User: What is the target, and where does the binder sit on it?

Target sequence: MSKVLKLNESILELVTRHPEAVDIMAGLGFHDITKPGMLQTAGRFMTLSKGMKLKRIELETVRLAFEQHGFGIIE

Starting binder: MVEELVEELFALLRELARLVAKDPEFPEAAARVLEAVDRVLDEVAEEEDEERAERALRRLIRRVKRFIRYVRRQKRRQRQ

Co-folded model of the target and the binder:
């Protein structure tokens, strides 16, 4: 019912269900993966969990940004 | 240093995506390259040894660069 973010789902799946996630992710520093063509390629295997580890972004930062937009977070 | 290599990798993947978007005839070779990227990024995300992570990323970046050069070469031949 509520919007749900699963940290281990592919970014393509997330954006397909919730297109508004694109802007949230860009604001967190995930701007390359959300560009045209990247969702259909890298977005098939990238996840927010993996991206956070690679970019050294804390879960709390991601959680706050998504919760402000009505998402519930599943780790 | 790992973060910088990841940024370089994603810039290359953006270039690859632009190349294949204009010519969707590279699905299998591109898929194999993307599968390799997925595996290496999984390894790097869990790797505690920064030098190992950097070596894996540099090897991957070289492979992606070689593939991009291949795609560019094939597109030129198709237009001749």
């Amino acid at each position: 019912m509520s919007k749900v973010l699963k940290l281990n789902e592919s970014i393509l799946e997330l954006v397909t269900r919730h297109p508004e996630a694109v802007d949230i992710m860009a604001g967190l520093g995930f701007h390359d993966i959300t560009k045209p063509g990247m969702l259909q390629t890298a977005g098939r295997f990238m996840t927010l969990s993996k991206g956070m580890k690679l970019k050294r972004i804390e879960l709390e930062t991601v959680r706050l940004a998504f919760e402000q937009h009505g998402f519930g977070i599943i780790e | 240093m790992v973060e910088e290599l990841v940024e370089e990798l994603f810039a290359l993947l953006r270039e690859l995506a632009r190349l294949v978007a204009k010519d969707p005839e590279f699905p299998e070779a591109a898929a194999r390259v993307l599968e390799a990227v997925d595996r290496v990024l999984d390894e790097v995300a869990e790797e505690e040894d920064e030098e190992r992570a950097e070596r894996a990323l540099r090897r991957l970046i070289r492979r992606v660069k070689r593939f991009i050069r291949y795609v560019r070469r094939q597109k030129r031949r198709q237009r001749q």

Expert: The target is a DUF1858 domain-containing protein from Bacillota. Its largely helical site combines nonpolar Met38, Phe45, Met46 and Leu54 with charged residues, including Lys50, Lys53 and Arg56. The 80-residue minibinder lays its first helix against Met38 and its second against Phe45 and Leu54. All structures and outcomes here are model predictions, untested by experiment.

User: Take the starting binder as the incumbent, the design to beat. Does the R14Q mutant retain, exceed or fall short of its binding?

Expert: It is predicted to retain it. In the binder's first helix, Gln14 rests against target Lys35 and Met38 just as arginine does, so these contacts seem not to need a positive charge. The incumbent stays.

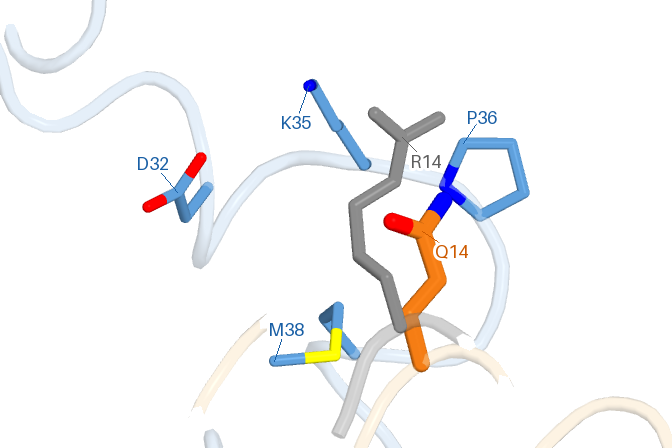
R14Q is shown near target Asp32, Lys35 and Met38, with the old side chain gray, the new one orange and target residues blue. Only one of the repeated predictions is pictured each time, with dashes for its possible hydrogen bonds; the text follows the consensus of the predictions, so the two can differ.

User: In which direction does A45Q shift affinity?

Expert: Sharply downward, by prediction. Ala45, in the binder's second helix, touches target Lys53. The mutant cannot be placed reliably on the target, so there are no new contacts to explain the drop. Alanine stays.

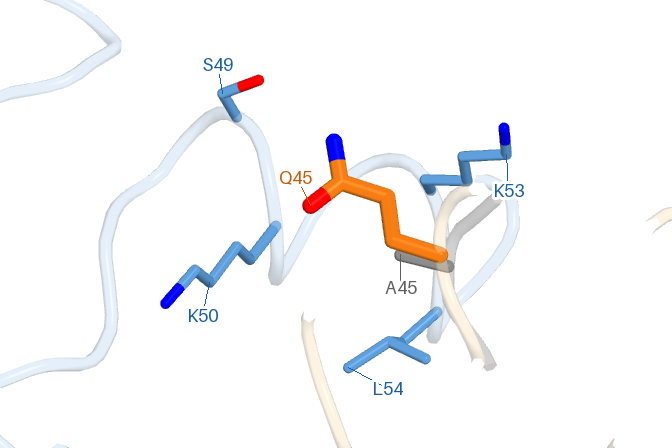
A45Q is shown with target Lys50, Lys53 and Leu54.

User: True or false: L34M weakens binding.

Expert: False; predicted binding barely shifts. Either side chain at this second-helix position lies against target Thr41 and Phe45, suggesting that a similarly sized nonpolar residue serves equally well. The incumbent keeps Leu34.

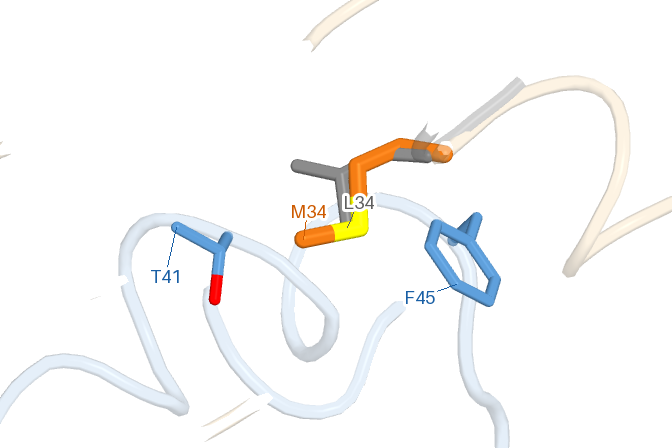
L34M is shown with target Thr41 and Phe45.

User: Does D42Y improve, impair or maintain binding?

Expert: It likely impairs it. Asp42, in the binder's second helix, forms a salt bridge with target Lys50, whereas tyrosine only grazes that lysine. A charge pair is apparently traded for very little packing, and aspartate stays.

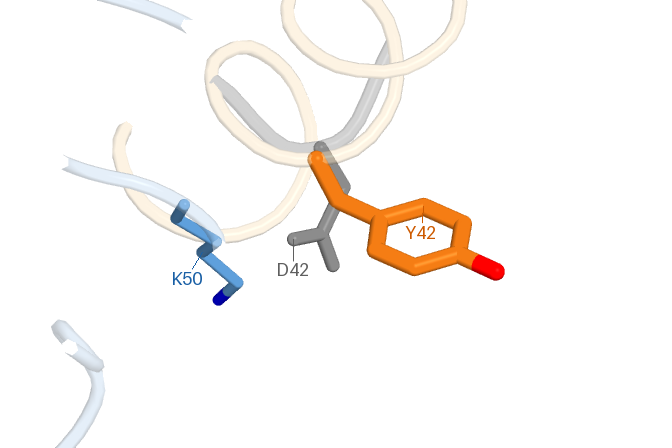
D42Y is shown with target Lys50.

User: With A21Y, would the binder hold the target more firmly?

Expert: Yes, more firmly in the model. Ala21, in a binder loop, has no lasting contact with the target, but tyrosine reaches target Pro36 and Gly37. Binder Ala17 also gains contact with target Met38. Proline and glycine offer a surface that suits an aromatic ring, which probably extends the interface. This mutant becomes the incumbent.

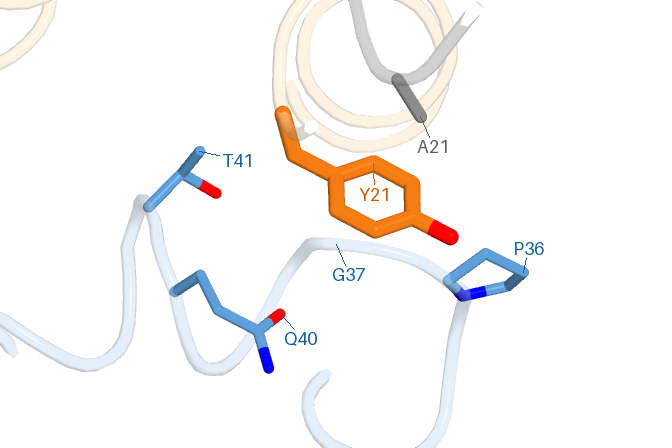
A21Y is shown with target Pro36, Gly37, Gln40 and Thr41.

User: Does F10W match, exceed or fall short of the incumbent's binding?

Expert: It is predicted to fall short. Phe10, in the binder's first helix, contacts target Asp32, Met38 and Met46. Tryptophan keeps both methionines and exchanges Asp32 for Ile33 and Ala42. The larger ring may fit less comfortably, though the contacts alone do not show why. Phenylalanine stays.

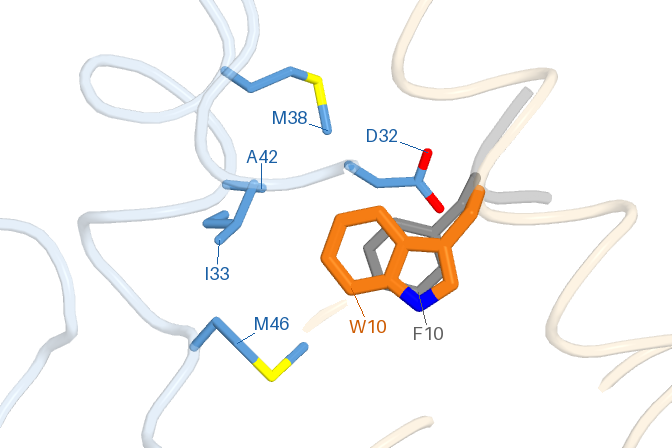
F10W is shown with target Asp32, Ile33, Met38, Ala42 and Met46.

User: Which way does D38L move affinity?

Expert: Downward; affinity likely drops a long way. Asp38, in the binder's second helix, touches target Phe45 and pairs with Lys50. Leucine keeps Phe45 and adds Met46, but loses the salt bridge. Nearby, binder Val37 loses Phe45 while Glu35 gains it, and binder Asp42 presses against Lys50. Both the lost charge pair and the rearranged packing could contribute. Aspartate stays.

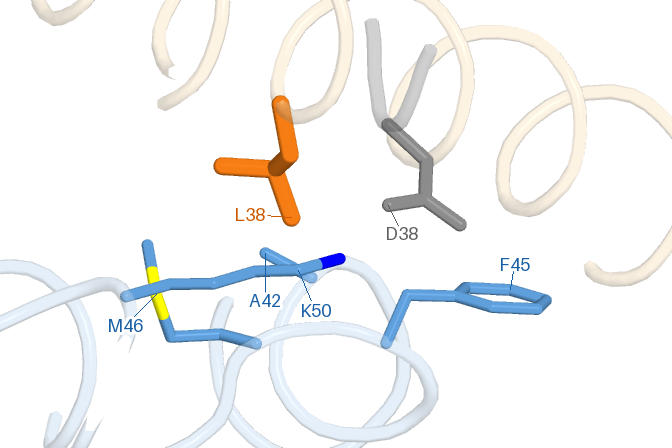
D38L is shown with target Phe45, Met46 and Lys50.

User: True or false: D42Y weakens the binder now that it carries Tyr21.

Expert: True, modelled binding is weaker. Once again, the salt bridge from binder Asp42 to target Lys50 gives way to a glancing contact, which supports the value of that pair. The incumbent is unchanged.

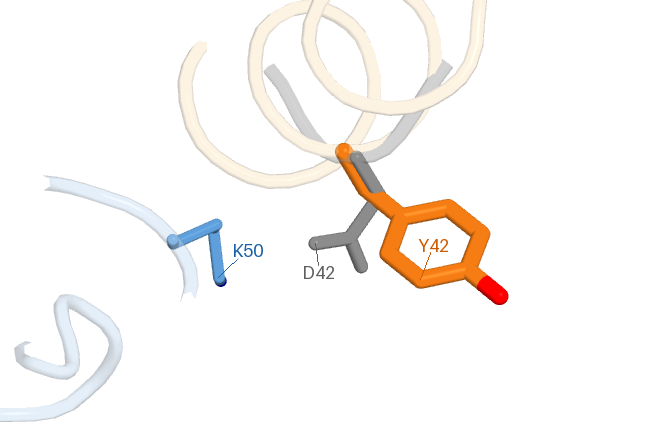
D42Y is shown beside target Lys50.

User: Estimate whether A17S improves, impairs or maintains binding.

Expert: It likely impairs it. Ala17, in the binder's first helix, nestles against target Gly37, Met38 and Thr41. Serine gains a hydrogen bond to Thr41 but loses Met38, and binder Arg14 ends up near the like charge of target Lys35. The new bond may not repay those changes and the cost of stripping water from a hydroxyl. Alanine stays.

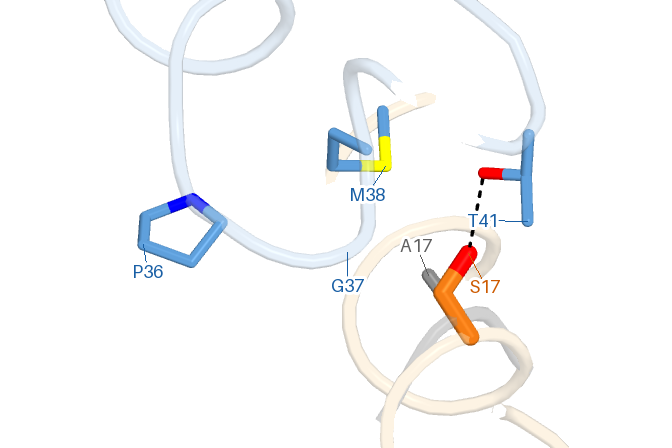
A17S is shown with target Gly37, Met38 and Thr41.

User: Would L41M give a firmer hold?

Expert: No, the expected hold is less firm. Both leucine and methionine at this second-helix position meet target Leu54, so the contacts do not explain the loss. Methionine's greater flexibility is one possible cost. Leucine stays.

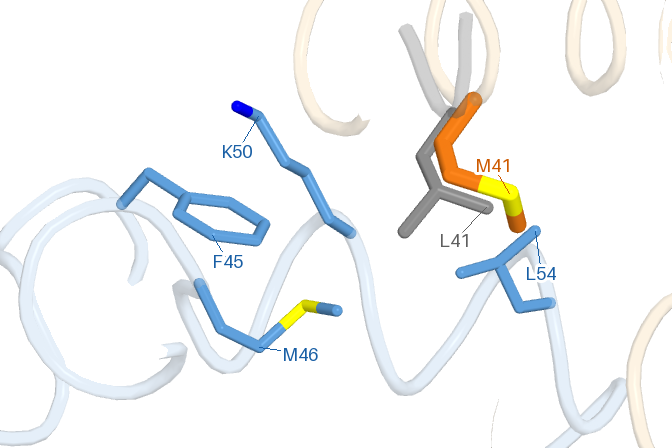
L41M is shown with target Phe45, Met46, Lys50 and Leu54.

User: Determine whether R14A retains, exceeds or falls short of the incumbent's binding.

Expert: It exceeds it, by prediction. In the incumbent, binder Arg14 forms a salt bridge with target Asp32 and leans on Lys35 and Met38. Alanine gives up the bridge but keeps the other contacts. Since glutamine also removes the charge, with no gain in the starting binder, small size or alanine's preference for helices may be what helps. This mutant becomes the incumbent, carrying Ala14 and Tyr21.

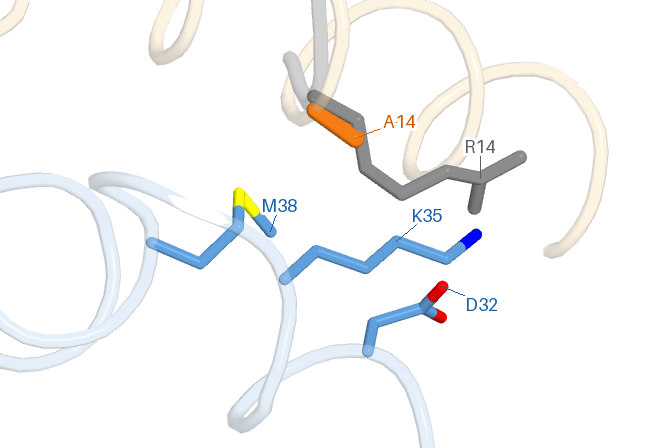
R14A is shown with target Asp32, Lys35 and Met38.

User: Predict the direction in which L13Y shifts affinity.

Expert: Steeply downward in the model. Leu13, in the binder's first helix, sits against target Met38. Tyrosine also reaches Thr41, Ala42 and Phe45, hydrogen bonding to Thr41 and the Ala42 backbone. However, binder Phe10 and Ala17 both lose Met38, so the bulky ring seems to gain its contacts at its neighbors' expense. Leucine stays.

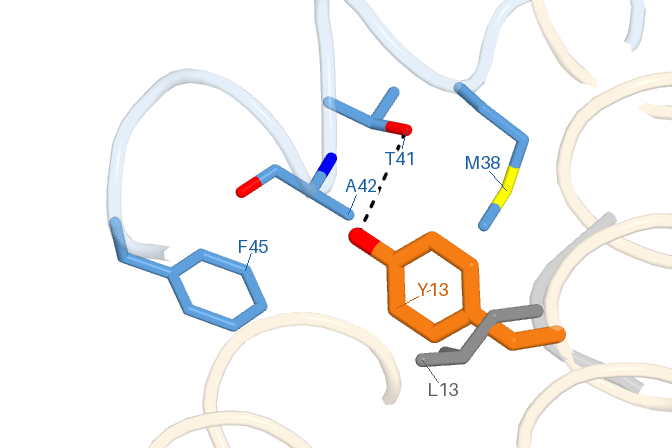
L13Y is shown with target Met38, Thr41, Ala42 and Phe45.

User: True or false: V44F makes a weaker binder.

Expert: True, it is predicted to be weaker. Both side chains at this second-helix position contact target Leu54. Binder Phe10 shifts from target Met38 to Leu54, binder Ala45 loses Leu54, and binder Glu46 loses its salt bridge to target Lys53. Although binder Tyr21 gains target Pro36, the added bulk appears to unsettle the fit. Valine stays.

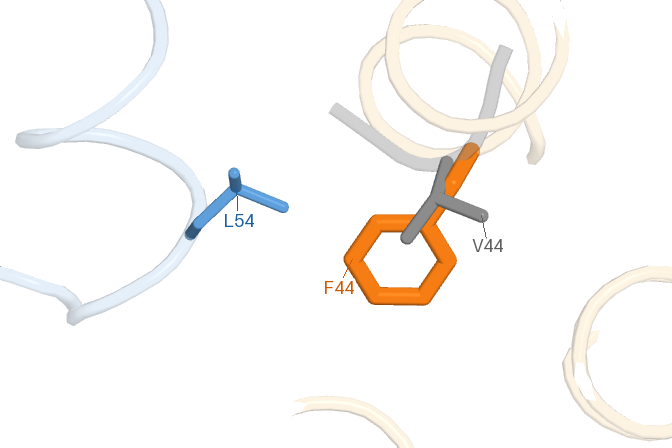
V44F is shown with target Leu54.

User: Is binding improved, impaired or maintained by E3W?

Expert: Likely impaired. Glu3, early in the binder's first helix, forms a salt bridge with target Arg56. Tryptophan instead lies against target Phe30, Leu54 and Lys55. Binder Ala17 and Leu41 lose target Met38 and Leu54 respectively, and binder Glu7 comes near the similarly negative target Asp32. The new packing probably cannot offset all this, and glutamate stays.

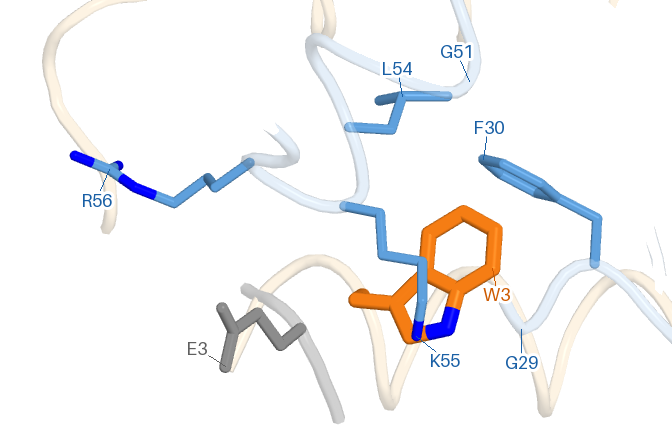
E3W is shown with target Phe30, Leu54, Lys55 and Arg56.

User: Would the binder grip more firmly with Y21R?

Expert: No, the computed grip is looser. Here binder Tyr21 rests on target Gly37 and Gln40, whereas arginine finds no stable partner, and binder Ala17 loses target Met38. This uncharged patch seems to reward a ring, with length alone being insufficient. Tyrosine stays.

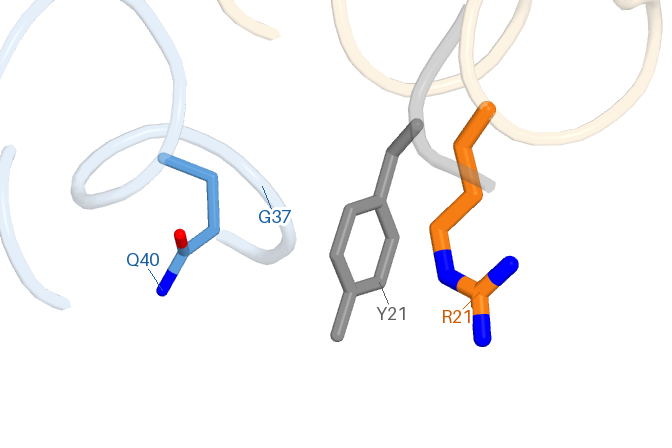
Y21R is shown with target Gly37 and Gln40.

User: Does the A45I mutant retain, exceed or fall short of the incumbent's binding?

Expert: It is predicted to exceed it. Binder Ala45 touches target Lys53 and Leu54, and isoleucine adds Lys50. The gain comes even though binder Val44 loses Leu54 and binder Glu46 loses its bridge to Lys53. Lysine's long hydrocarbon stem can support nonpolar packing, which may explain why isoleucine suits a position where polar glutamine fares badly. This mutant becomes the incumbent.

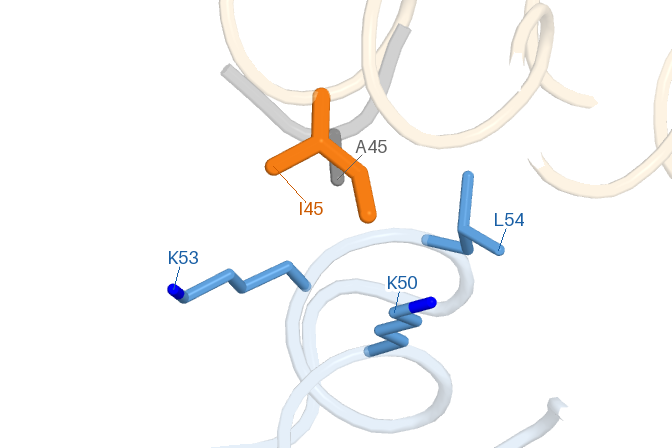
A45I is shown with target Lys50, Lys53 and Leu54.

User: In which direction does D38R shift affinity?

Expert: Neither; affinity is likely about unchanged. Arginine keeps the contact with target Phe45 but loses the bridge to Lys50, and binder Ala17 loses target Thr41. Losing that bridge is therefore a doubtful explanation for D38L on its own. Polarity or preserved neighboring packing may matter more, though the two mutants come from different incumbents. Aspartate stays.

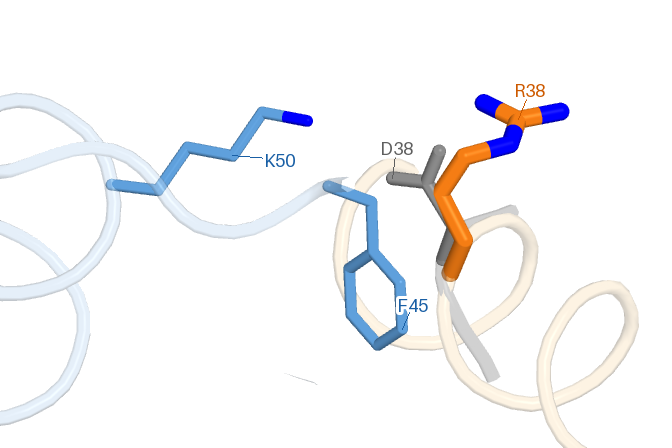
D38R is shown with target Phe45 and Lys50.

User: Which design is best overall?

Expert: The incumbent carrying R14A, A21Y and A45I. It is predicted to bind far better than the starting binder, with a confidently modelled interface.

Final sequence: MVEELVEELFALLAELARLVYKDPEFPEAAARVLEAVDRVLDEVIEEEDEERAERALRRLIRRVKRFIRYVRRQKRRQRQ

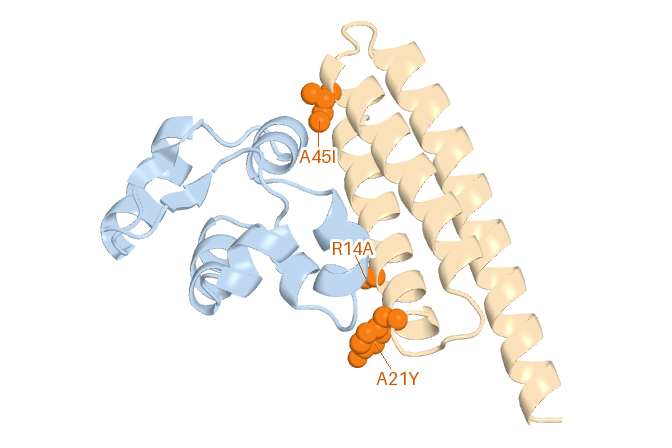
The final complex shows the target in pale blue and the binder in pale orange, with the R14A, A21Y and A45I side chains as orange spheres.

User: What does this target want from a binder?

Expert: The predictions favor closely fitted nonpolar packing around target Met38, supplied by binder Phe10 and Leu13 and the small Ala14 and Ala17. They favor an aromatic ring at binder position 21, against target Pro36, Gly37 and Gln40. In the second helix, binder Val37 and leucine or methionine at 34 cover target Phe45, binder Leu41 meets target Leu54, and the branched, nonpolar Ile45 fits against target Lys50, Lys53 and Leu54.

They also favor acidic side chains at binder positions 3 and 42, paired with target Arg56 and Lys50. Binder position 38 accepts aspartate or arginine, but fares badly with leucine.

The models argue against larger aromatics at binder positions 10, 13 and 44, aromatics replacing the acids at 3 and 42, serine at 17, arginine at 21, methionine at 41 and glutamine at 45. Extra contacts seem to help only when the packing around target Met38 survives.